The target was a thioredoxin domain-containing protein from Bacteroidota.

Target sequence: MVCLVQAQSVRKVKITELETVIKQSQRPLVINFWATYCKPCLEEMPGLVKAAEQYSKDSVQLILVSLDLEEDYPDKVNSFVKRFKVKGMLYWLDEYDADYFCPRVDSSWSGAIPASLFVNNKTGYRSFQERALTASQVQLQIATMLAPARSQQ

Starting binder: MTLEEMLERAKDPQDQMVLMAIKAYLNVKEKKELDAEDISEYAKEARKQGFQIPPFTKAAAKKLLKKL

Modelled complex:
Amino acid sequence: MVCLVQAQSVRKVKITELETVIKQSQRPLVINFWATYCKPCLEEMPGLVKAAEQYSKDSVQLILVSLDLEEDYPDKVNSFVKRFKVKGMLYWLDEYDADYFCPRVDSSWSGAIPASLFVNNKTGYRSFQERALTASQVQLQIATMLAPARSQQ
Amino acid sequence: MTLEEMLERAKDPQDQMVLMAIKAYLNVKEKKELDAEDISEYAKEARKQGFQIPPFTKAAAKKLLKKL
Repeated sequence: MVCLVQAQSVRKVKITELETVIKQSQRPLVINFWATYCKPCLEEMPGLVKAAEQYSKDSVQLILVSLDLEEDYPDKVNSFVKRFKVKGMLYWLDEYDADYFCPRVDSSWSGAIPASLFVNNKTGYRSFQERALTASQVQLQIATMLAPARSQQ
Repeated sequence: MTLEEMLERAKDPQDQMVLMAIKAYLNVKEKKELDAEDISEYAKEARKQGFQIPPFTKAAAKKLLKKL
């Protein structure tokens, strides 16, 4: 049997399924919204991935959600995701109505990308960042997301 | 406010990108005024036609018009 290097493929998801994933997660989440046409998204990705993976021992789960158009899924989106070499969960959001899906992620979201959501259901932490983040900013968000549970014990 | 007026005044690159996509999608030179609902609907339709712009909510359109 040939052991292929796992080429991660991006799974199609509706916003209602994504909401369930977020609401039911027992792991702290870093959720990043990106697209293949979004240059600032691509520029932030290596640092964001590296920062999130430094916290995998704290059970932090990275989730990447592509907002690419249907015509770019699956082929173009999968091609780009390969370059990120990420071990997280990979989705393509099969929604076209921003007024329907954006508020289900965060009521303040204009639809602009890059955007990241940091959630820890165990502590109630939630931070939505509608901007590109440096690796240090991602690390700070994650550390803050983890700190209330640890400092209050 | 008309699309042409919005394009002349918009400073934010993402707003410019969305407005340019709407202009190309509509392929019109009409001087009709657009409200926030028009902008968000046309941005959605432009995306469906293959224009690579981010999602753009009615709330974002209201914020855009306020800045102009």

All structures and effects reported here were computed, and none was measured.

## Trial 1

P55E, T57Y and A60T in the binder greatly weakened predicted binding, leaving no reliable placement. Binder loop residue Pro55 had nestled against target Leu67, Ala98, Phe101 and Gly111, while Thr57 hydrogen-bonded to the target's Ser110 backbone and Ala60 touched that serine. A charge on the greasy patch, or added bulk near Ser110, probably fitted poorly.

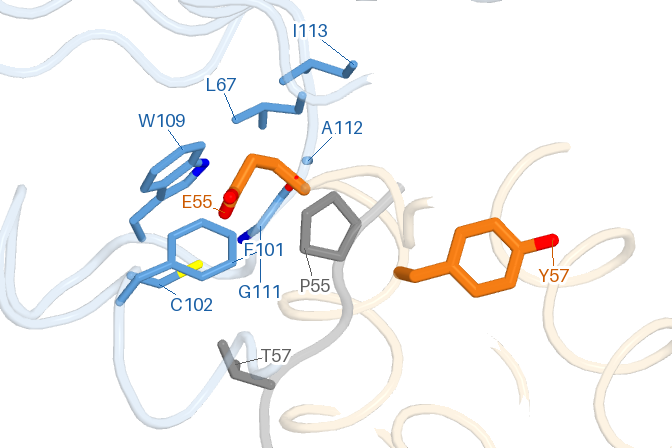
T57Y and P55E overlaid on the earlier pose near target Leu67, Phe101 and Trp109, with old side chains gray, new ones orange and target residues blue. Dashes in these pictures mark polar contacts in a single prediction; only those that persist from model to model count as bonds in the text.

## Trial 2

Introducing Q52I, P54S and P55K brought a steep predicted decline, with no dependable pose. Isoleucine could not reproduce the hydrogen bond from binder Gln52 to target Asp72. Removing both prolines may also have loosened the loop while bringing a charge to the hydrophobic patch.

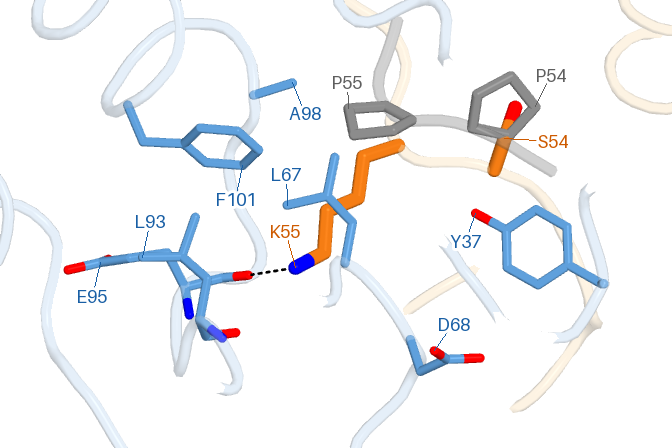
P55K and P54S near target Tyr37, Leu67 and Phe101.

## Trial 3

With I39L, Q52K and A59K, the binder ended up stronger in the prediction and became the template. Binder Lys52 kept the contact with target Tyr37 and replaced a hydrogen bond with salt bridges to Glu71 and Asp72, plausibly outweighing repulsion from nearby Lys76. Binder Lys59 newly reached target Ser108, while position 39 stayed off the interface.

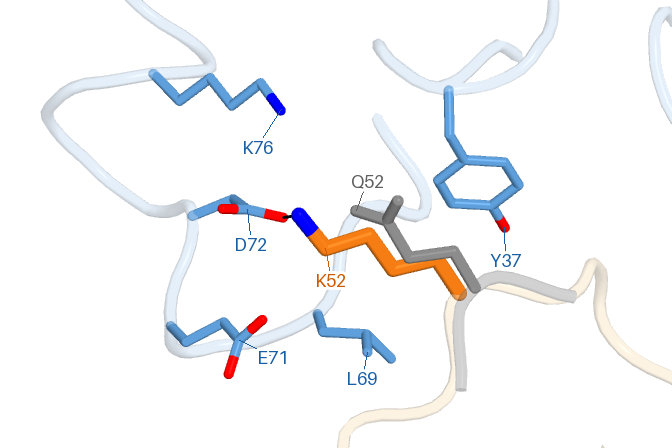
Q52K beside target Tyr37, Glu71, Asp72 and Lys76.

## Trial 4

Given K58I and A60I, expected binding was much diminished, and the placement became uncertain. In binder helix 4, Lys58 had hydrogen-bonded through its backbone to target Asp99, and Ala60 had rested against target Ser110. Branched hydrophobic side chains may have suited these polar neighbours badly.

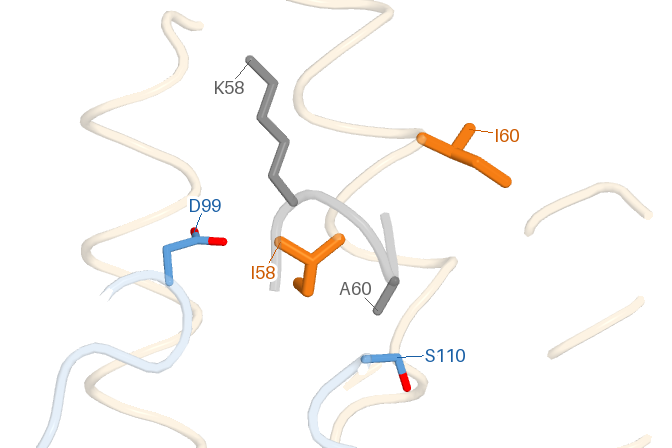
K58I and A60I overlaid on the earlier pose by target Asp99 and Ser110.

## Trial 5

I53M, P55N and F56W sharply weakened modelled binding, giving no trustworthy complex. Binder Ile53 had bonded to target Tyr37 through its backbone, and binder Phe56 had only grazed the target. Losing Pro55 from the hydrophobic patch was again a suspect, although it was not isolated.

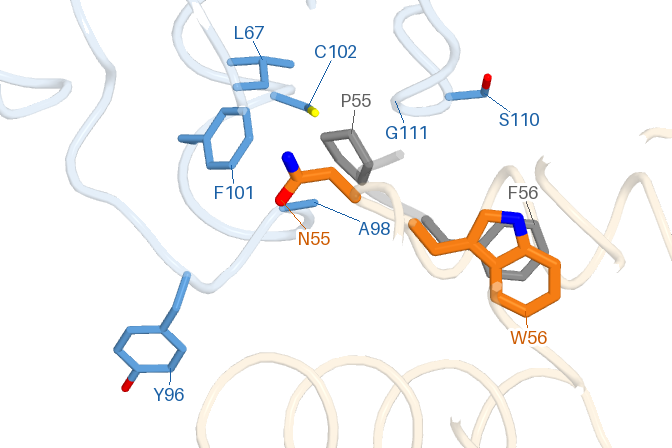
P55N and F56W near target Leu67, Phe101 and Ser110.

## Trial 6

Introducing K52R, I53V and A60G produced no real shift in predicted binding, so the template stood. Binder Arg52 retained both salt bridges and added contact with target Leu69, Val53 kept its backbone bond, and Gly60 largely gave up target Ser110. Arginine apparently served the acidic pair much as lysine had.

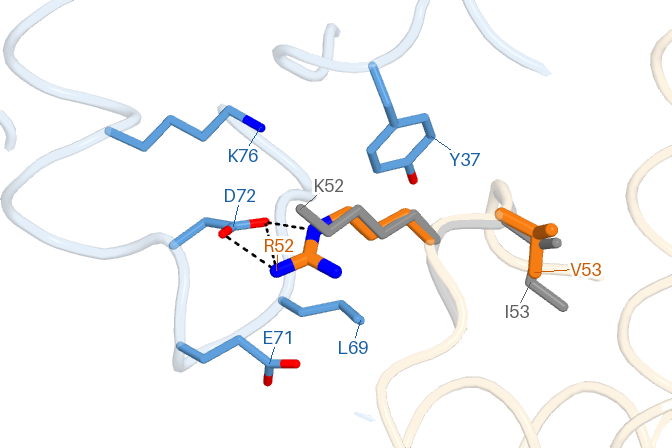
K52R and I53V near target Tyr37, Leu69, Glu71 and Asp72.

## Trial 7

Swapping in Q14I and K44E left a far weaker predicted binder. In binder helix 2, position 14 lost its contact with target Ala112 and its hydrogen bond to the Ile113 backbone. In helix 3, Glu44 still lay against target Tyr96 and Asp97, but a salt bridge to Asp97 became a likely repulsion.

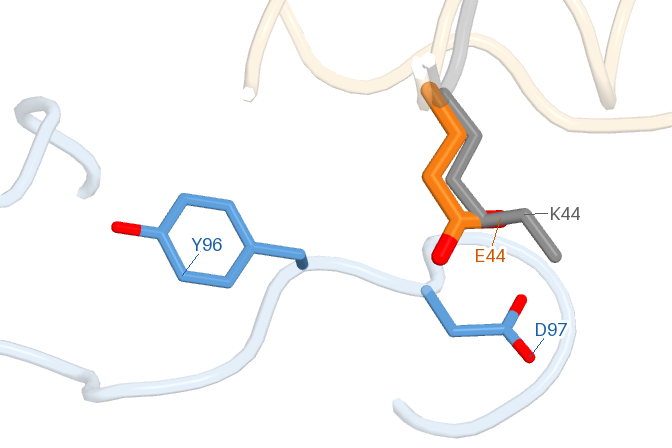
K44E beside target Tyr96 and Asp97.

## Trial 8

Given V28G and K48R, expected binding was greatly improved, and both were carried forward. Binder Arg48 leaned on target Tyr96 as lysine had, and loop position 28 had no steady target contact either way. Binder Arg47 gained a hydrogen bond to target Tyr37, and binder Lys59 reached target Ser110, but these additions did not obviously explain so large a gain.

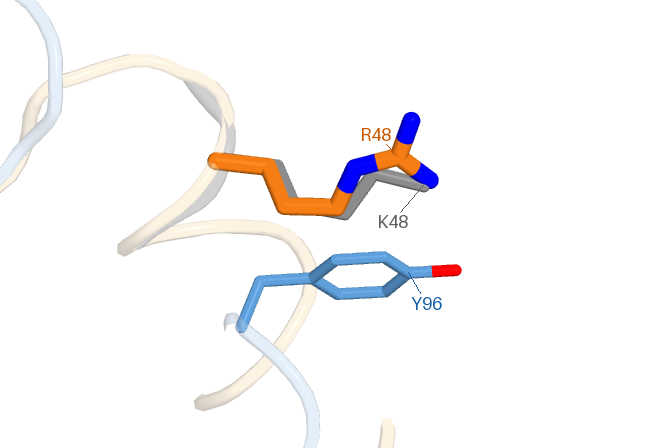
K48R beside target Tyr96.

## Trial 9

R48K and A60G strengthened predicted binding, giving a new template. Restored binder Lys48 still met target Tyr96, suggesting that arginine was not essential to the previous gain. Binder Gly60 and Lys59 drew away from target Ser110, while binder Gln14 picked up target Ala112. Glycine may have eased a tight fit, though it brought no evident gain in trial 6.

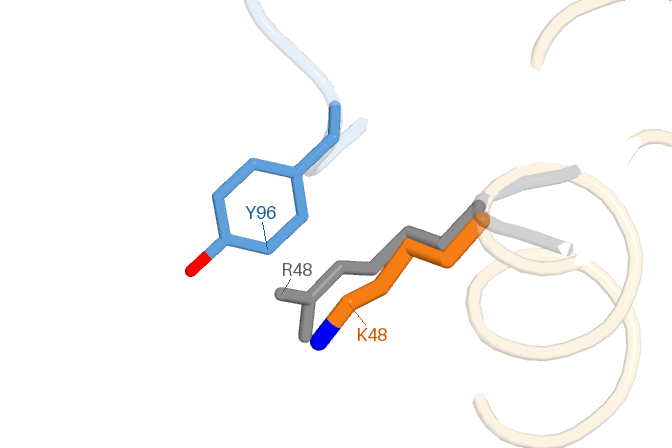
R48K beside target Tyr96.

## Trial 10

Introducing K44H, I53V and P55F caused a large predicted decline. Binder His44 lost the salt bridge to target Asp97, and Val53 lost the backbone bond to target Tyr37 that it had kept in trial 6. Binder Phe55 still met target Leu67 and Phe101 but traded Gly111 for Tyr96 and Ala98. Neighbouring loop contacts also vanished, suggesting that the larger ring displaced the loop.

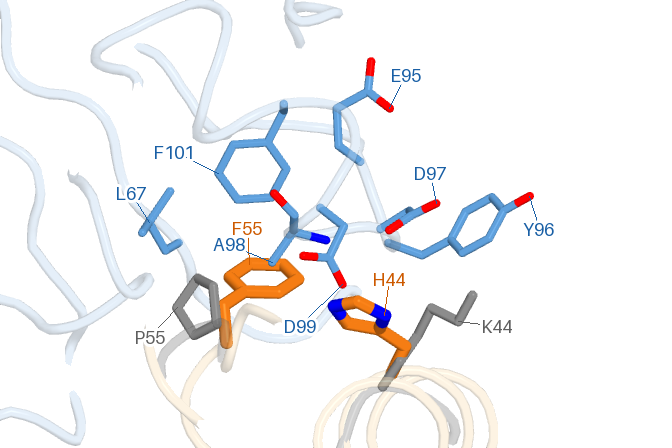
P55F and K44H near target Leu67, Tyr96, Asp97 and Phe101.

## Trial 11

With P54I and K58H, the binder came out weaker in the model. Binder Ile54 kept proline's contact with target Ile113 but lost Tyr37, while His58 preserved the backbone bond to target Asp99. Binder Arg47 switched hydrogen-bond partners and Lys52 lost its bridge to target Glu71, perhaps because the loop shifted.

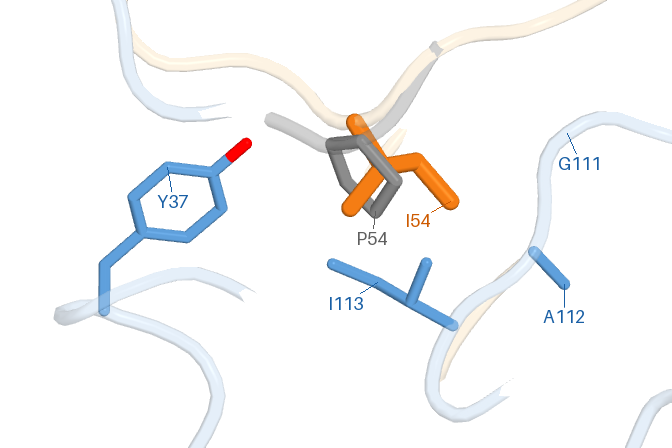
P54I near target Tyr37 and Ile113.

## Trial 12

Given L26K and F51W, expected binding was essentially unaltered, and neither was adopted. Binder position 26 remained off the interface, and Trp51, like phenylalanine, only brushed target Leu69. The larger ring found nothing more to grip.

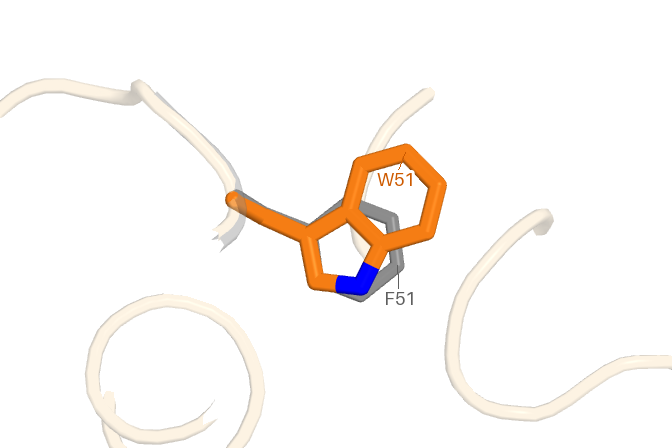
F51W, with no target residue close enough to draw.

## Trial 13

G28V and Q49A greatly weakened predicted binding. Neither binder position had steady target contact before or after, so contacts offered no explanation. Together with trial 8, this pointed toward Gly28, which might permit a loop conformation that valine strains, though it never changed alone.

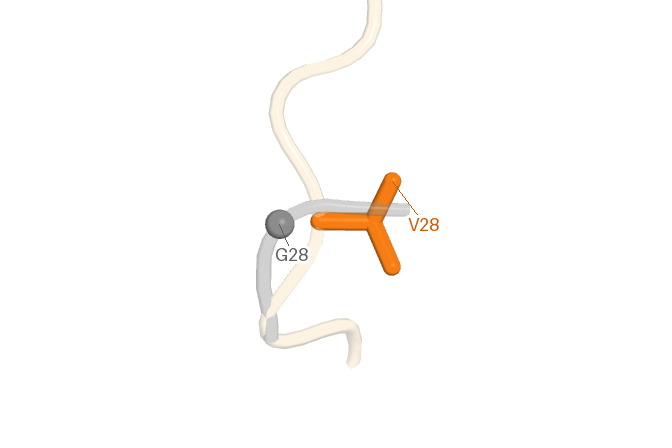
G28V, with no target residue close enough to draw.

## Trial 14

Introducing K48W, F56Y and T57S gave a decline in modelled binding. Binder Trp48 still met target Tyr96, and Tyr56 stayed peripheral. Binder Ser57 preserved the hydrogen bonds to target Ser110 but lost close packing with Asp99, Cys102 and Ser110, suggesting that threonine's methyl group filled useful space.

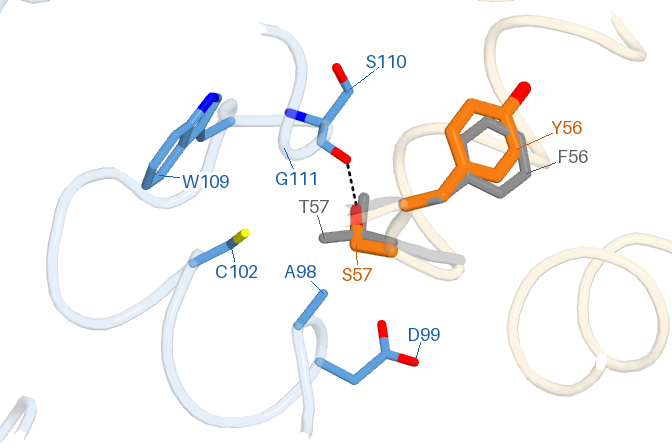
T57S and F56Y near target Ala98, Cys102 and Ser110.

## Trial 15

Swapping in A10V, L26K and K52R made a stronger predicted binder, which became the template. Binder Arg52 added contact with target Leu69 and kept both salt bridges, while positions 10 and 26 had no steady contacts. K52R and L26K had each appeared in neutral trials, so the source of the gain was unclear.

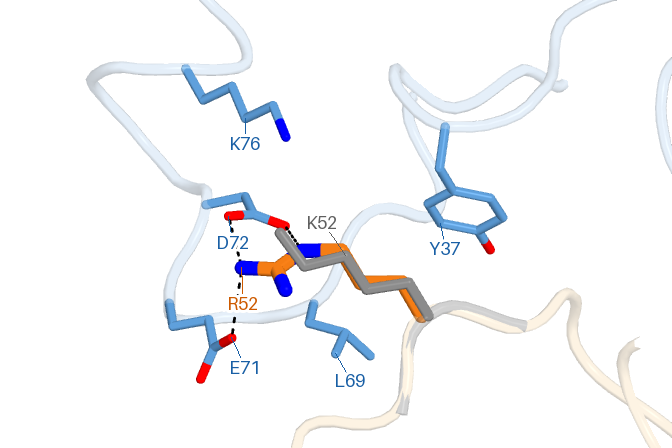
K52R beside target Tyr37, Leu69, Glu71 and Asp72.

## Trial 16

Given K44A, T57R and K58N, expected binding was severely diminished, with no credible pose. Alanine could not replace binder Lys44's salt bridge to target Asp97. Arginine was probably too long for the site where binder Thr57 had bonded to the target's Trp109 and Ser110 backbone.

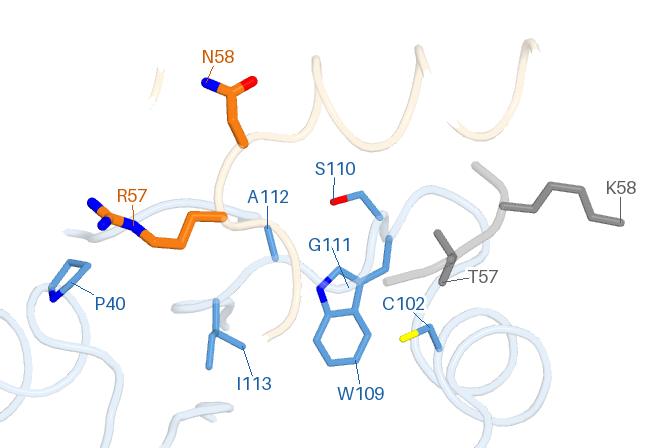
T57R and K58N overlaid on the earlier pose near target Cys102, Trp109 and Ser110.

## Trial 17

K44R, R47Y and F51W left predicted binding about as it was and were not kept. Binder Arg44 bridged to target Asp99 as well as Asp97, and Trp51 stayed marginal. Binder Tyr47 retained target Leu69, added Tyr96 and moved its hydrogen bond from the Leu67 backbone to that of Asp68. These looked like roughly equivalent arrangements.

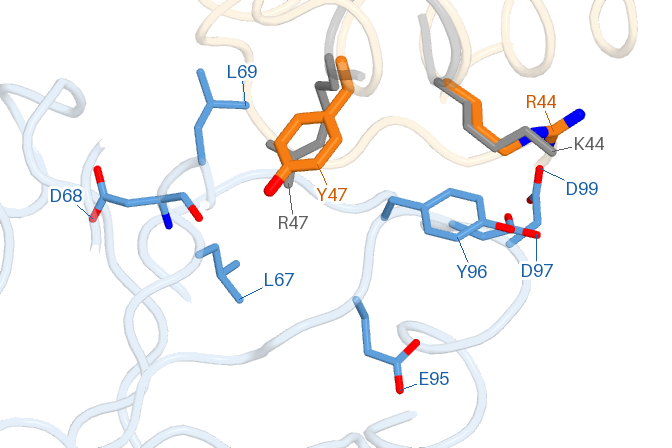
R47Y and K44R near target Leu69, Tyr96, Asp97 and Asp99.

## Trial 18

Introducing R47H, F51W and K59Q brought no clear predicted shift, and the template remained. Binder His47 lost the bond to target Leu67 but touched Leu69 and Tyr96, while Trp51 again added nothing. Binder Gln59 kept target Ser108 and bonded to the Ser107 backbone. Neither 47 nor 59 seemed to require a positive charge.

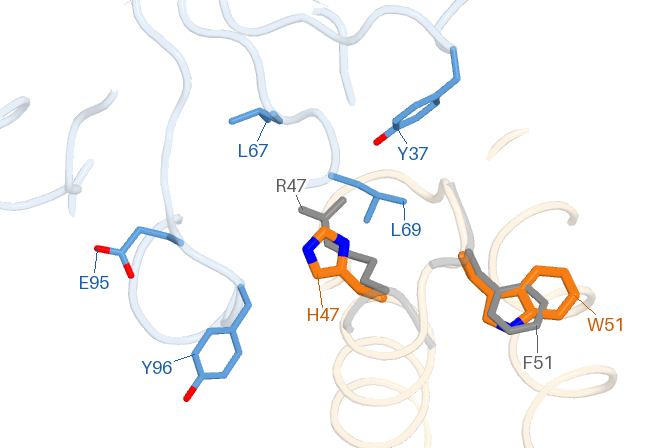
R47H and F51W near target Leu67, Leu69 and Tyr96.

## Trial 19

With I53Y, K58Y and K59L, the binder ended up much weaker in the prediction. The backbone bonds to target Tyr37 and Asp99 and the contact with target Ser108 all survived, so contacts did not explain the drop. Losing two lysines near the target's acidic Asp99 may have contributed.

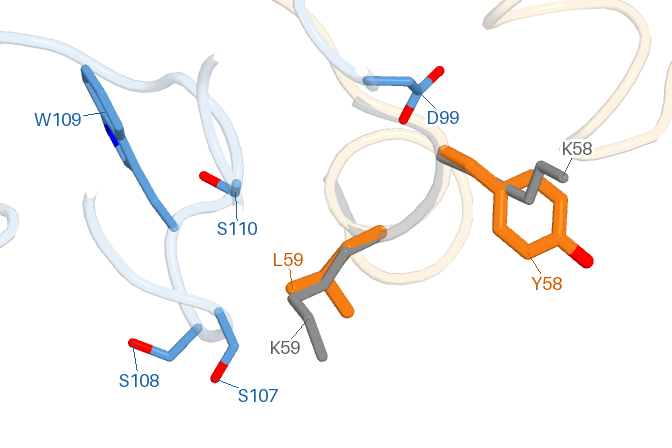
K59L and K58Y near target Asp99, Ser107 and Ser108.

## Final design

The best design came from trial 15 and carried A10V, L26K, V28G, I39L, Q52R, A59K and A60G. Its predicted binding was far better than the start's, with a confidently modelled interface.

Final binder: MTLEEMLERVKDPQDQMVLMAIKAYKNGKEKKELDAEDLSEYAKEARKQGFRIPPFTKKGAKKLLKKL

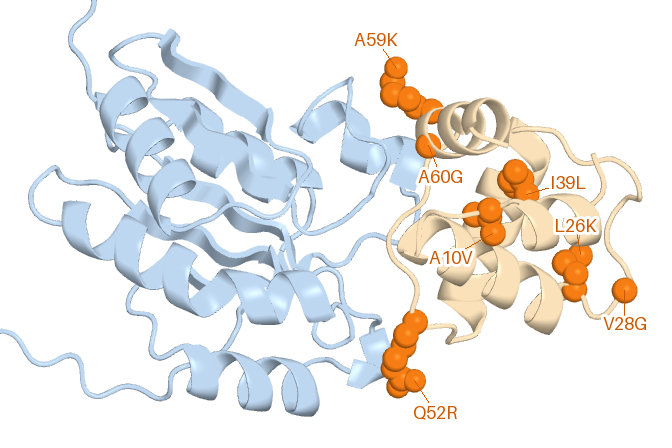
The final complex, with the target pale blue, the binder pale orange and side chains differing from the start as orange spheres.

## What the predictions favored

Mutations always came in groups, so individual preferences were inferred. The predictions favored a compact binder loop, with Pro54 against target Tyr37 and Ile113, Pro55 on the Leu67 and Phe101 patch, and Thr57 bonded to the Ser110 backbone. They also favored lysine or arginine at binder 44, facing target Asp97, and at 52, facing Glu71 and Asp72.

The strongest designs kept binder Gln14 and Lys58, with small Gly60 near target Ser110 and Gly28 away from the interface. Binder positions 47 and 51 tolerated alternatives, and 59 accepted polar glutamine. The changes to avoid, all of which accompanied weaker predicted binding, were replacing either loop proline or Thr57, removing or reversing the charge at 44, and putting larger side chains at 60 or hydrophobic ones at 58.